Client: Which surface of the target does this nanobody cover? The target is a Bacteroidota thioredoxin.

Target sequence: MKKTLIIALLLATVSFTYSQDIPVYEFEGFEQFLNQEGDSLYLVNFWATWCVPCVKEMPALNKLAINYSNTRLSILLVSLDMPRQIDSRVKPFIEKYNLQSKVILLDDPDFNSWIDKVHEDWGGAIPATLIYSKRNRAFYEQSFDYEELENIVQIKLNEL

Starting nanobody: QVQLQESGGGLVQAGGSLRLSCAASGRTFSDYAFGWFRQAPGKEREFVAAINARGTATYDADSVKGRFAISRDNAKNTVYLQMNSLKPEDTAVYYCAAAYGLFPSVFEEFYDYWGQGTQVTVSS

Modelled complex:
Amino acid sequence: MKKTLIIALLLATVSFTYSQDIPVYEFEGFEQFLNQEGDSLYLVNFWATWCVPCVKEMPALNKLAINYSNTRLSILLVSLDMPRQIDSRVKPFIEKYNLQSKVILLDDPDFNSWIDKVHEDWGGAIPATLIYSKRNRAFYEQSFDYEELENIVQIKLNEL
Amino acid sequence: QVQLQESGGGLVQAGGSLRLSCAASGRTFSDYAFGWFRQAPGKEREFVAAINARGTATYDADSVKGRFAISRDNAKNTVYLQMNSLKPEDTAVYYCAAAYGLFPSVFEEFYDYWGQGTQVTVSS
């Protein structure tokens, strides 16, 4: 008589926090956004809720997202706020400004290992904006009004 | 662990100047962003100025812009707050705060390490 051993599979309920919210990356996981291979124009903006010039620039970025929604422009808003400030600062800010672009958080305090991989001369001042495609890459350590931002984006979209 | 000690507070007449110092000890000073906060009697603590870990960006509250300047000296492991054109409403206890990483914040809950504070009193 063969004894059938029933192995009870112990399903460990690992509580994964599936963020319907803001994804949080260390730099290794974030690096994918600096080197996207699509045929789009990628705009990566570095900001924080505490950064006054970043906040003042956000309406221009939001208007750009709305006006260029049917183009090959892809906008990513990278918050440099701390993860513990997501619920208290970042989410309320997104709601208040009705941000139309994807928001992620970059949380990697070991900045000497990665800051130069974003841009070789970046000292970490924000706002800062990376705009790239397969053909071109430019980094802007400044804030923009809408007209400045639109002019740059229109030129770069025409170069795709 | 980082320990912070403020100094340089005192009594000064309106229109005068003071320089506050925040001496940091413990972990590598150059890996930290710093902020200055202040608390007047009966008021909540408020942001004054912040500096990133590389010293390449500073941020000032509107109430002190053009009058106060934050700086850092990595060789001395010290953060400074230069206060010029002082007003009676600048009277407060001033606190130095630190957080590990490049970027500072205007929000006090961002900072993990705090000094004991130094009193600044501006007479009219």

Consultant: It covers a patch of loops and helices, with hydrophobic Trp50, Leu80, Met82, Phe111, Ile115 and Trp122 alongside polar Arg84, Gln85 and Arg89. The binder meets it with CDR2 and CDR3. All structures and outcomes here come from computational prediction, not from an assay. Numbering is sequential along each chain, with no antibody scheme.

Client: Call the best design so far the template. If we swap in Ser30Leu/Leu102Tyr, does the binder hold on any differently?

Consultant: Yes, its predicted hold is far weaker. In CDR3, Leu102 rests against target Phe111, Ile115 and Gly124; tyrosine loses Ile115, and binder Thr56 and Phe103 lose packing against target glycines. Position 30 in CDR1 hardly participates either way. Tyrosine may fit poorly, though the mutations aren't separated.

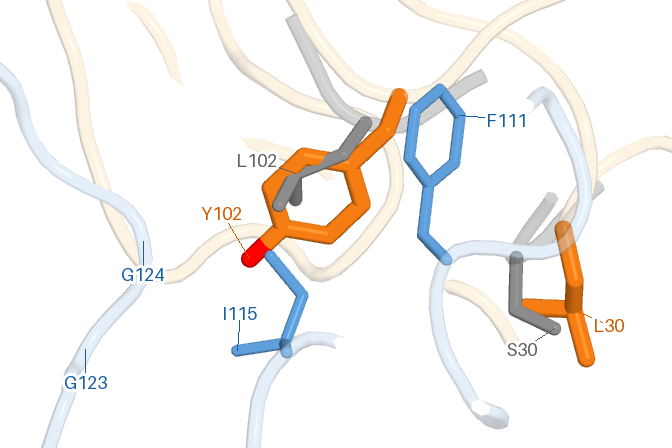
Ser30Leu/Leu102Tyr near target Phe111, Ile115 and Gly124, with old side chains gray, new ones orange and target residues blue. These views use one predicted model apiece and draw its polar contacts as dashes; a bond that most other predictions lack is treated as absent in the text.

Client: Does Phe107Ser undermine what the template does well?

Consultant: Yes, severely, in the prediction. This CDR3 ring lies against target Trp50 and Arg89. Serine trades that for a hydrogen bond to target Gln85, the pose shifts, and binder Glu109 loses its salt bridge to Arg89. A small polar group apparently cannot replace the packing.

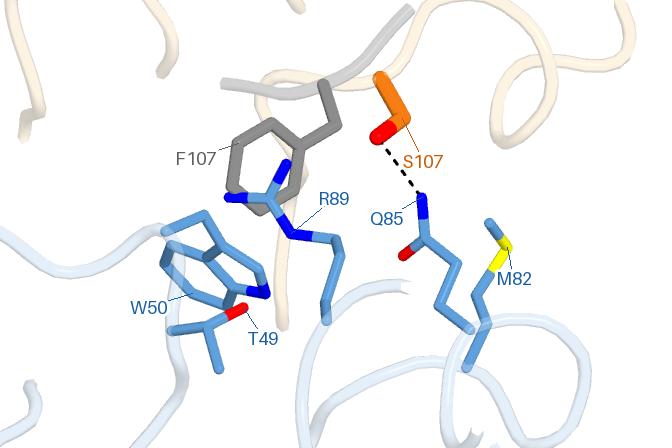
Phe107Ser with target Trp50, Gln85 and Arg89.

Client: Sort Phe107Leu for me: stronger binder, weaker binder or no change?

Consultant: No real predicted change, so the template stays. Leucine packs against target Gln85 and Arg89, giving up Trp50. The Glu109 salt bridge goes again, while binder Asp31 gains a hydrogen bond to target Asn112. Hydrophobic bulk seems sufficient here, even without a ring.

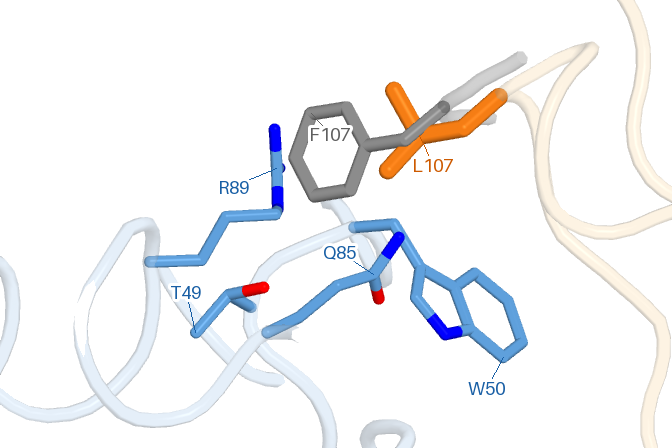
Phe107Leu with target Trp50, Gln85 and Arg89.

Client: Does Tyr100Asp change the hold?

Consultant: Yes, the modelled hold weakens. Tyr100 in CDR3 leans on target Pro109, which aspartate scarcely reaches. Placing a negative charge near target Asp110 may add to the cost.

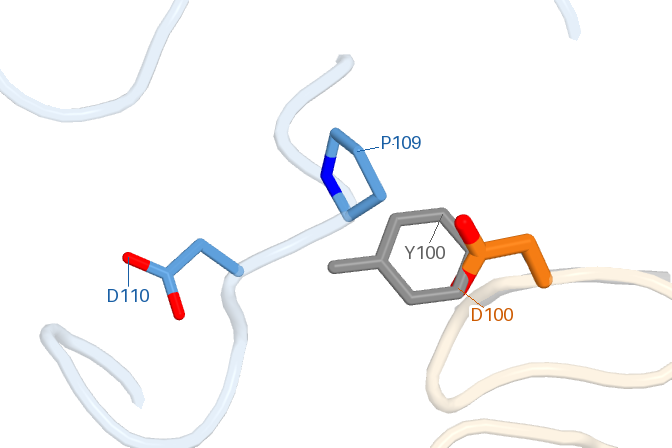
Tyr100Asp with target Pro109 and Asp110.

Client: Does Arg54Thr/Glu109Ile undercut the template?

Consultant: Yes, predicted binding is far worse. Arg54 in CDR2 contacts target Phe111 and hydrogen-bonds to Asn112 and the Trp122 backbone. Glu109 in CDR3 engages target Arg84 and Arg89. The mutant has no reliable pose, so I can't say which loss matters.

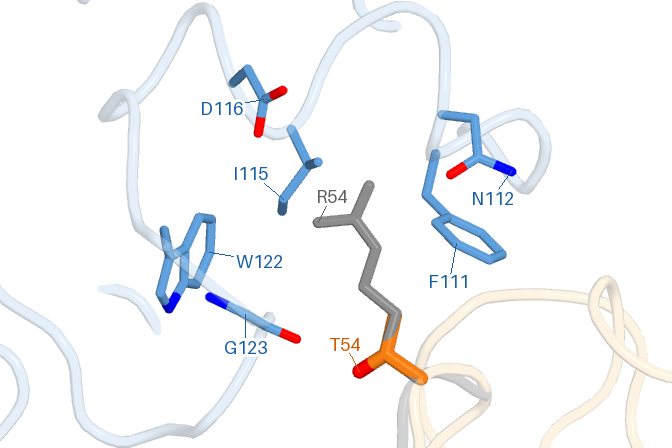
Arg54Thr laid onto the template's pose, near target Phe111, Asn112 and Trp122.

Client: Which bin for Asp31Asn/Ser105Gly: stronger, weaker or unchanged?

Consultant: Weaker, as computed. Position 31 in CDR1 only grazes target Phe111 and Asn112 with either residue. In CDR3, glycine gives up most of Ser105's contact with target Trp50, and binder Phe103 leaves target Gly124. Added loop flexibility could contribute.

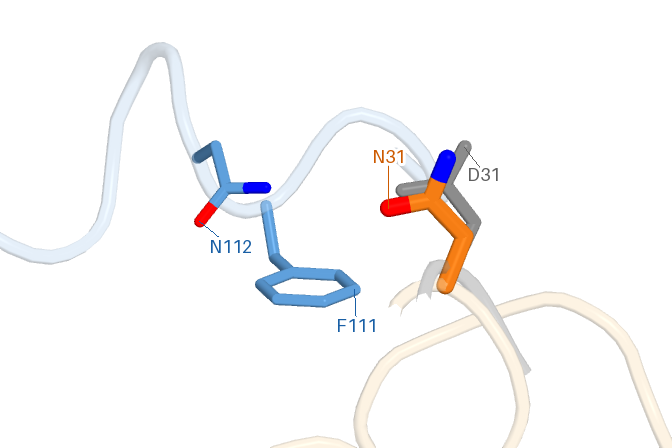
Asp31Asn with target Phe111 and Asn112.

Client: With Leu102Lys/Phe110Tyr swapped in, is the grip different?

Consultant: Yes, it is expected to be much poorer. Binder Leu102 sits against target Phe111 and Ile115, and Phe110 against target Met82. The mutant cannot be placed confidently. Burying lysine's charge in a greasy spot is a plausible cost, but tyrosine's added hydroxyl may also matter.

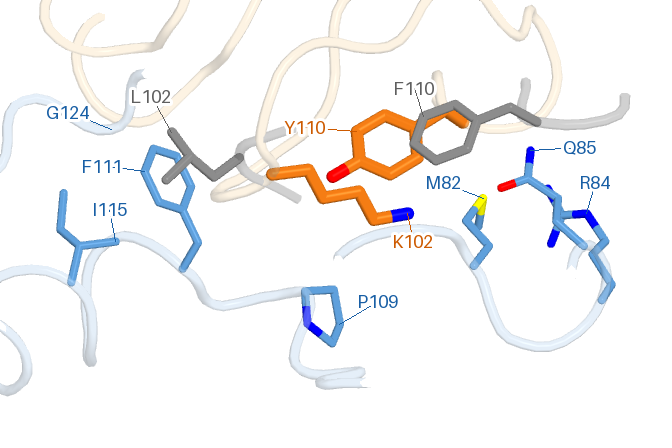
Leu102Lys/Phe110Tyr with target Met82, Arg84, Phe111 and Ile115.

Client: Does Arg54Phe/Ala57Ser undermine the template?

Consultant: No, it builds on it in the prediction and becomes the new template. Phe54 gives up arginine's hydrogen bonds but keeps target Phe111 and adds Ile115 and Gly123. Ser57, also in CDR2, only brushes target Ala125, where alanine packs. A ring plausibly suits this hydrophobic surface, though the credit belongs to the pair.

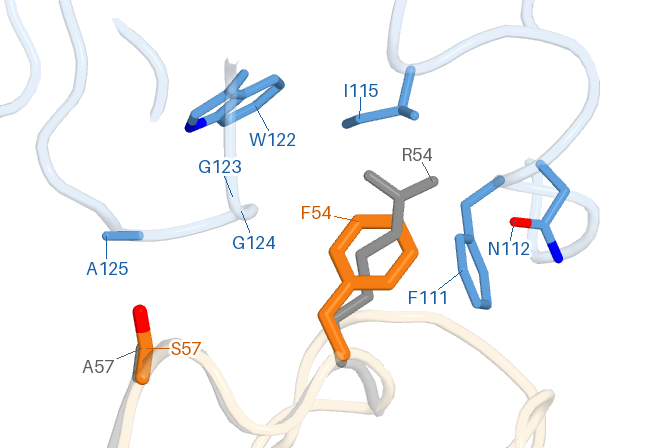
Arg54Phe/Ala57Ser with target Phe111, Ile115, Gly123 and Ala125.

Client: Is Phe54His/Gly101Tyr stronger, weaker or the same?

Consultant: Far weaker by prediction, with no dependable pose. Histidine puts a more polar ring where Phe54 meets target Phe111 and Ile115. Gly101 in CDR3 skims target Pro109 and Phe111, and tyrosine may not fit there. Either could be responsible.

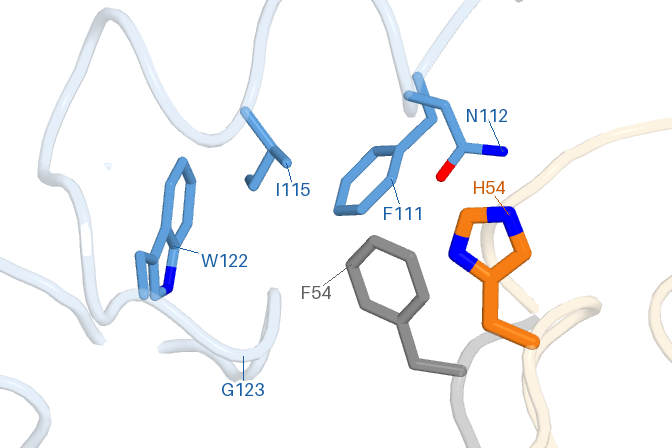
Phe54His with target Phe111, Ile115 and Gly123.

Client: If we swap in Val106Pro, does it hold differently?

Consultant: Yes, it is predicted to hold better, and it joins the template. Both residues touch target Trp50, but other CDR3 contacts rearrange. Binder Pro104 and Ser105 lose their hold on Trp50, while Tyr100 gains packing and a hydrogen bond with target Asp110, and Glu109 reaches target Met82. Proline may stabilize a favorable loop shape.

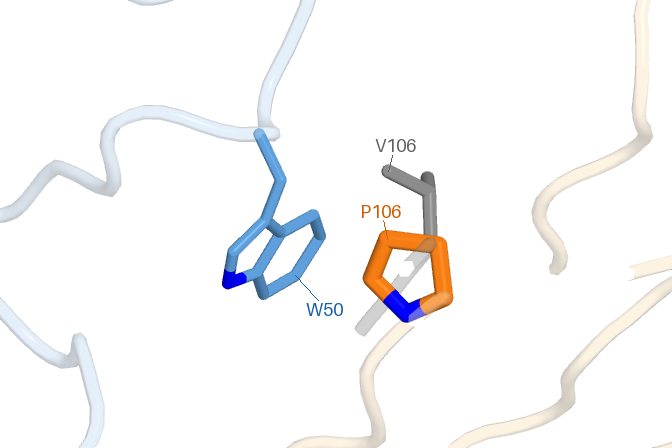
Val106Pro with target Trp50.

Client: Does Pro104Asn set this template back?

Consultant: Yes, a long way, as modelled. Neither residue has much contact with target Trp50. The new contacts with target Asp110 and Met82 disappear, although others form with Trp50 and Arg89. This proline probably matters through the shape of CDR3.

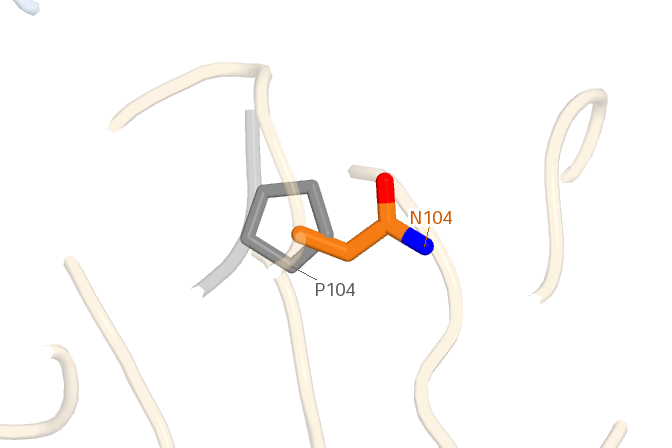
Pro104Asn, with no target residue close enough to be drawn.

Client: How would you bin Asp31Ile/Phe103Tyr?

Consultant: As a much weaker predicted binder. In the template, Asp31 hydrogen-bonds to target Asn112, and Phe103 in CDR3 nestles among target Leu80, Trp122 and Gly124. Isoleucine's side chain cannot make that bond, and tyrosine's hydroxyl may be hard to bury. Without a trustworthy mutant pose, both explanations remain guesses.

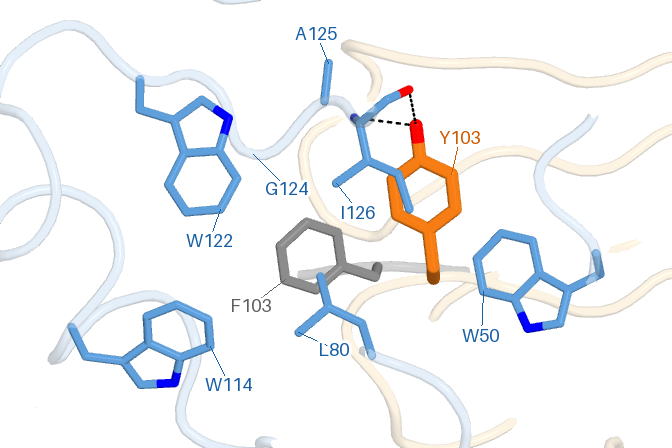
Phe103Tyr with target Leu80, Trp114, Trp122 and Gly124.

Client: Does Leu102Val alter the hold?

Consultant: Yes, the computed hold falls sharply, and no convincing pose emerges. Valine is still hydrophobic, but it is shorter and branches nearer the backbone. That suggests leucine's reach and shape are needed to span target Phe111, Ile115 and Gly124.

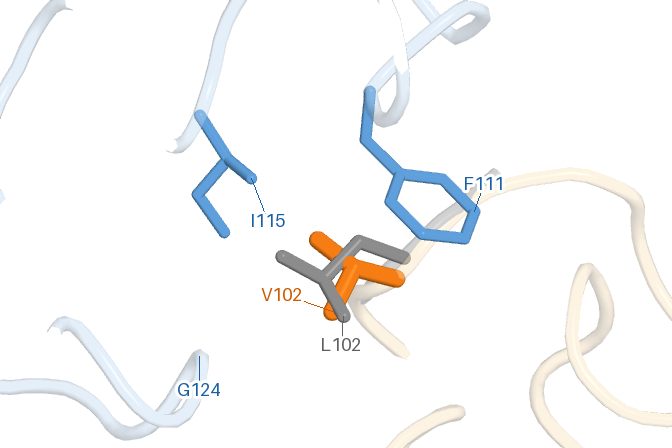
Leu102Val with target Phe111, Ile115 and Gly124.

Client: Does Ala99Lys/Phe110Asn erode what the template achieves?

Consultant: No, predicted binding improves, and both CDR3 mutations carry forward. Ala99 has no consistent contact, whereas lysine reaches target Met82, presumably with its hydrocarbon stem. Asn110 keeps phenylalanine's contact with Met82 and adds a hydrogen bond to target Gln85. Together these seem to outweigh the contacts lost with target Asp110 and Ala125.

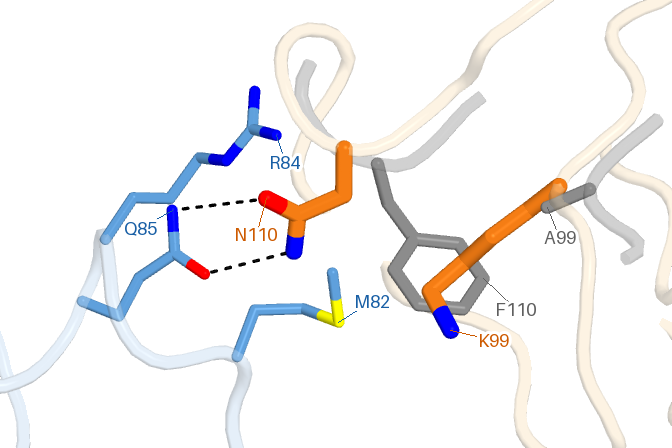
Ala99Lys/Phe110Asn with target Met82, Arg84 and Gln85.

Client: Stronger, weaker or no change for Tyr100Arg/Phe107Ile?

Consultant: Essentially no change is predicted, so the template stands. Arginine, like tyrosine, is long enough to rest on target Pro109. Isoleucine keeps target Gln85 and Arg89 but drops Trp50, much as leucine does. Binder Asp31 and Glu109 lose hydrogen bonds without an evident net cost.

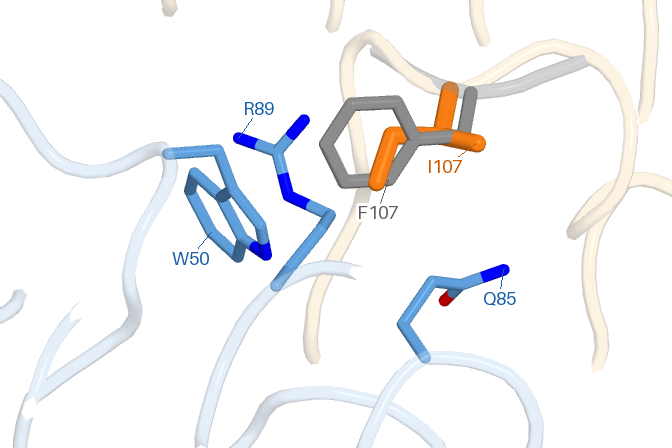
Phe107Ile with target Trp50, Gln85 and Arg89.

Client: Does the Lys99Ile/Phe107Thr mutant grip any differently?

Consultant: Yes, its modelled grip is weaker. Ile99 still touches target Met82, but Thr107 keeps only Gln85, losing Trp50 and Arg89. Binder Leu102 and Phe103 also shed packing. This echoes serine at 107, though threonine's effect isn't isolated.

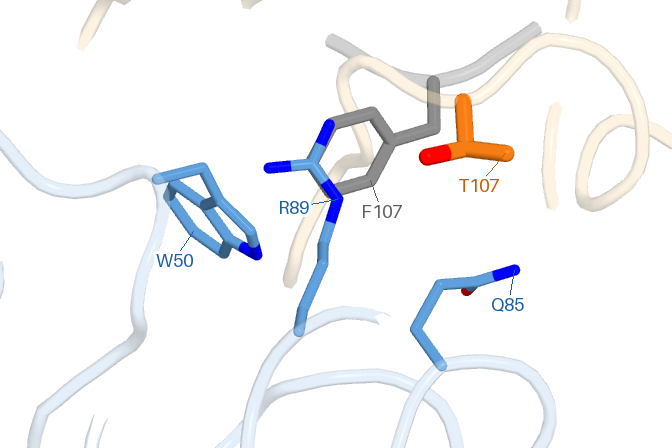
Phe107Thr with target Trp50, Gln85 and Arg89.

Client: Does Phe103Leu/Pro106Val undermine the template?

Consultant: Yes, heavily, according to the prediction. Leu103 keeps target Leu80 but exchanges Trp122 and Gly124 for Trp50 and Ile126, and binder Leu102 loses target Ile115. Val106 still touches Trp50, yet it reverses an earlier gain, so the missing ring can't take all the blame.

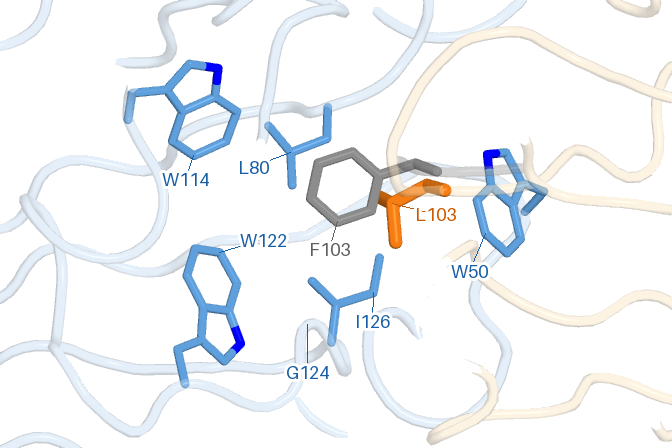
Phe103Leu with target Trp50, Leu80, Trp122 and Ile126.

Client: Which bin does Tyr59Pro/Lys99Pro fall into?

Consultant: Far weaker predicted binding. Binder Tyr59 in CDR2 lies against target Trp50, and Lys99 against target Met82. Prolines would shorten both side chains and could distort the backbone, but the mutant's pose is too uncertain to tell.

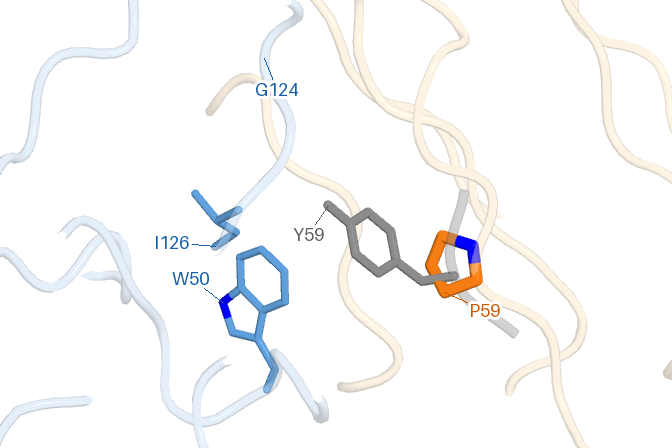
Tyr59Pro with target Trp50, Gly124 and Ile126.

Client: Which design comes out best overall?

Consultant: The one carrying Arg54Phe/Ala57Ser/Ala99Lys/Val106Pro/Phe110Asn. It is predicted to bind far better than the start, with a confidently modelled interface.

Final sequence: QVQLQESGGGLVQAGGSLRLSCAASGRTFSDYAFGWFRQAPGKEREFVAAINAFGTSTYDADSVKGRFAISRDNAKNTVYLQMNSLKPEDTAVYYCAAKYGLFPSPFEENYDYWGQGTQVTVSS

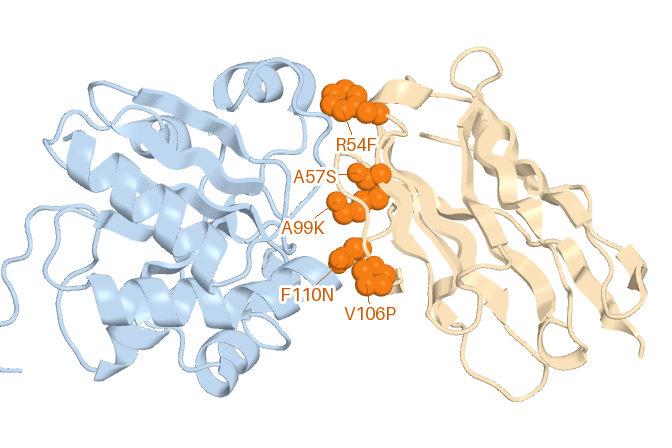
The final complex, with the target pale blue, the binder pale orange and side chains that differ from the start as orange spheres.

Client: So what does this target want from a binder?

Consultant: The predictions favor a closely fitted hydrophobic center: binder Leu102 and Phe54, the latter introduced with Ser57, against target Phe111 and Ile115, and binder Phe103 against target Leu80 and Trp122. They favor prolines at binder 104 and 106, probably for loop shape, a sizeable hydrophobic residue at 107, and a side chain at 100 long enough to reach target Pro109. Binder Lys99 and Asn110 together suit target Met82 and Gln85, while binder Tyr59 helps cover target Trp50.

They argue against small polar residues at binder 107, aspartate at 100, asparagine at 104 and even the conservative valine at 102. Every mutant altering 102 or 103 fares far worse, although the evidence at 103 comes only from paired mutations.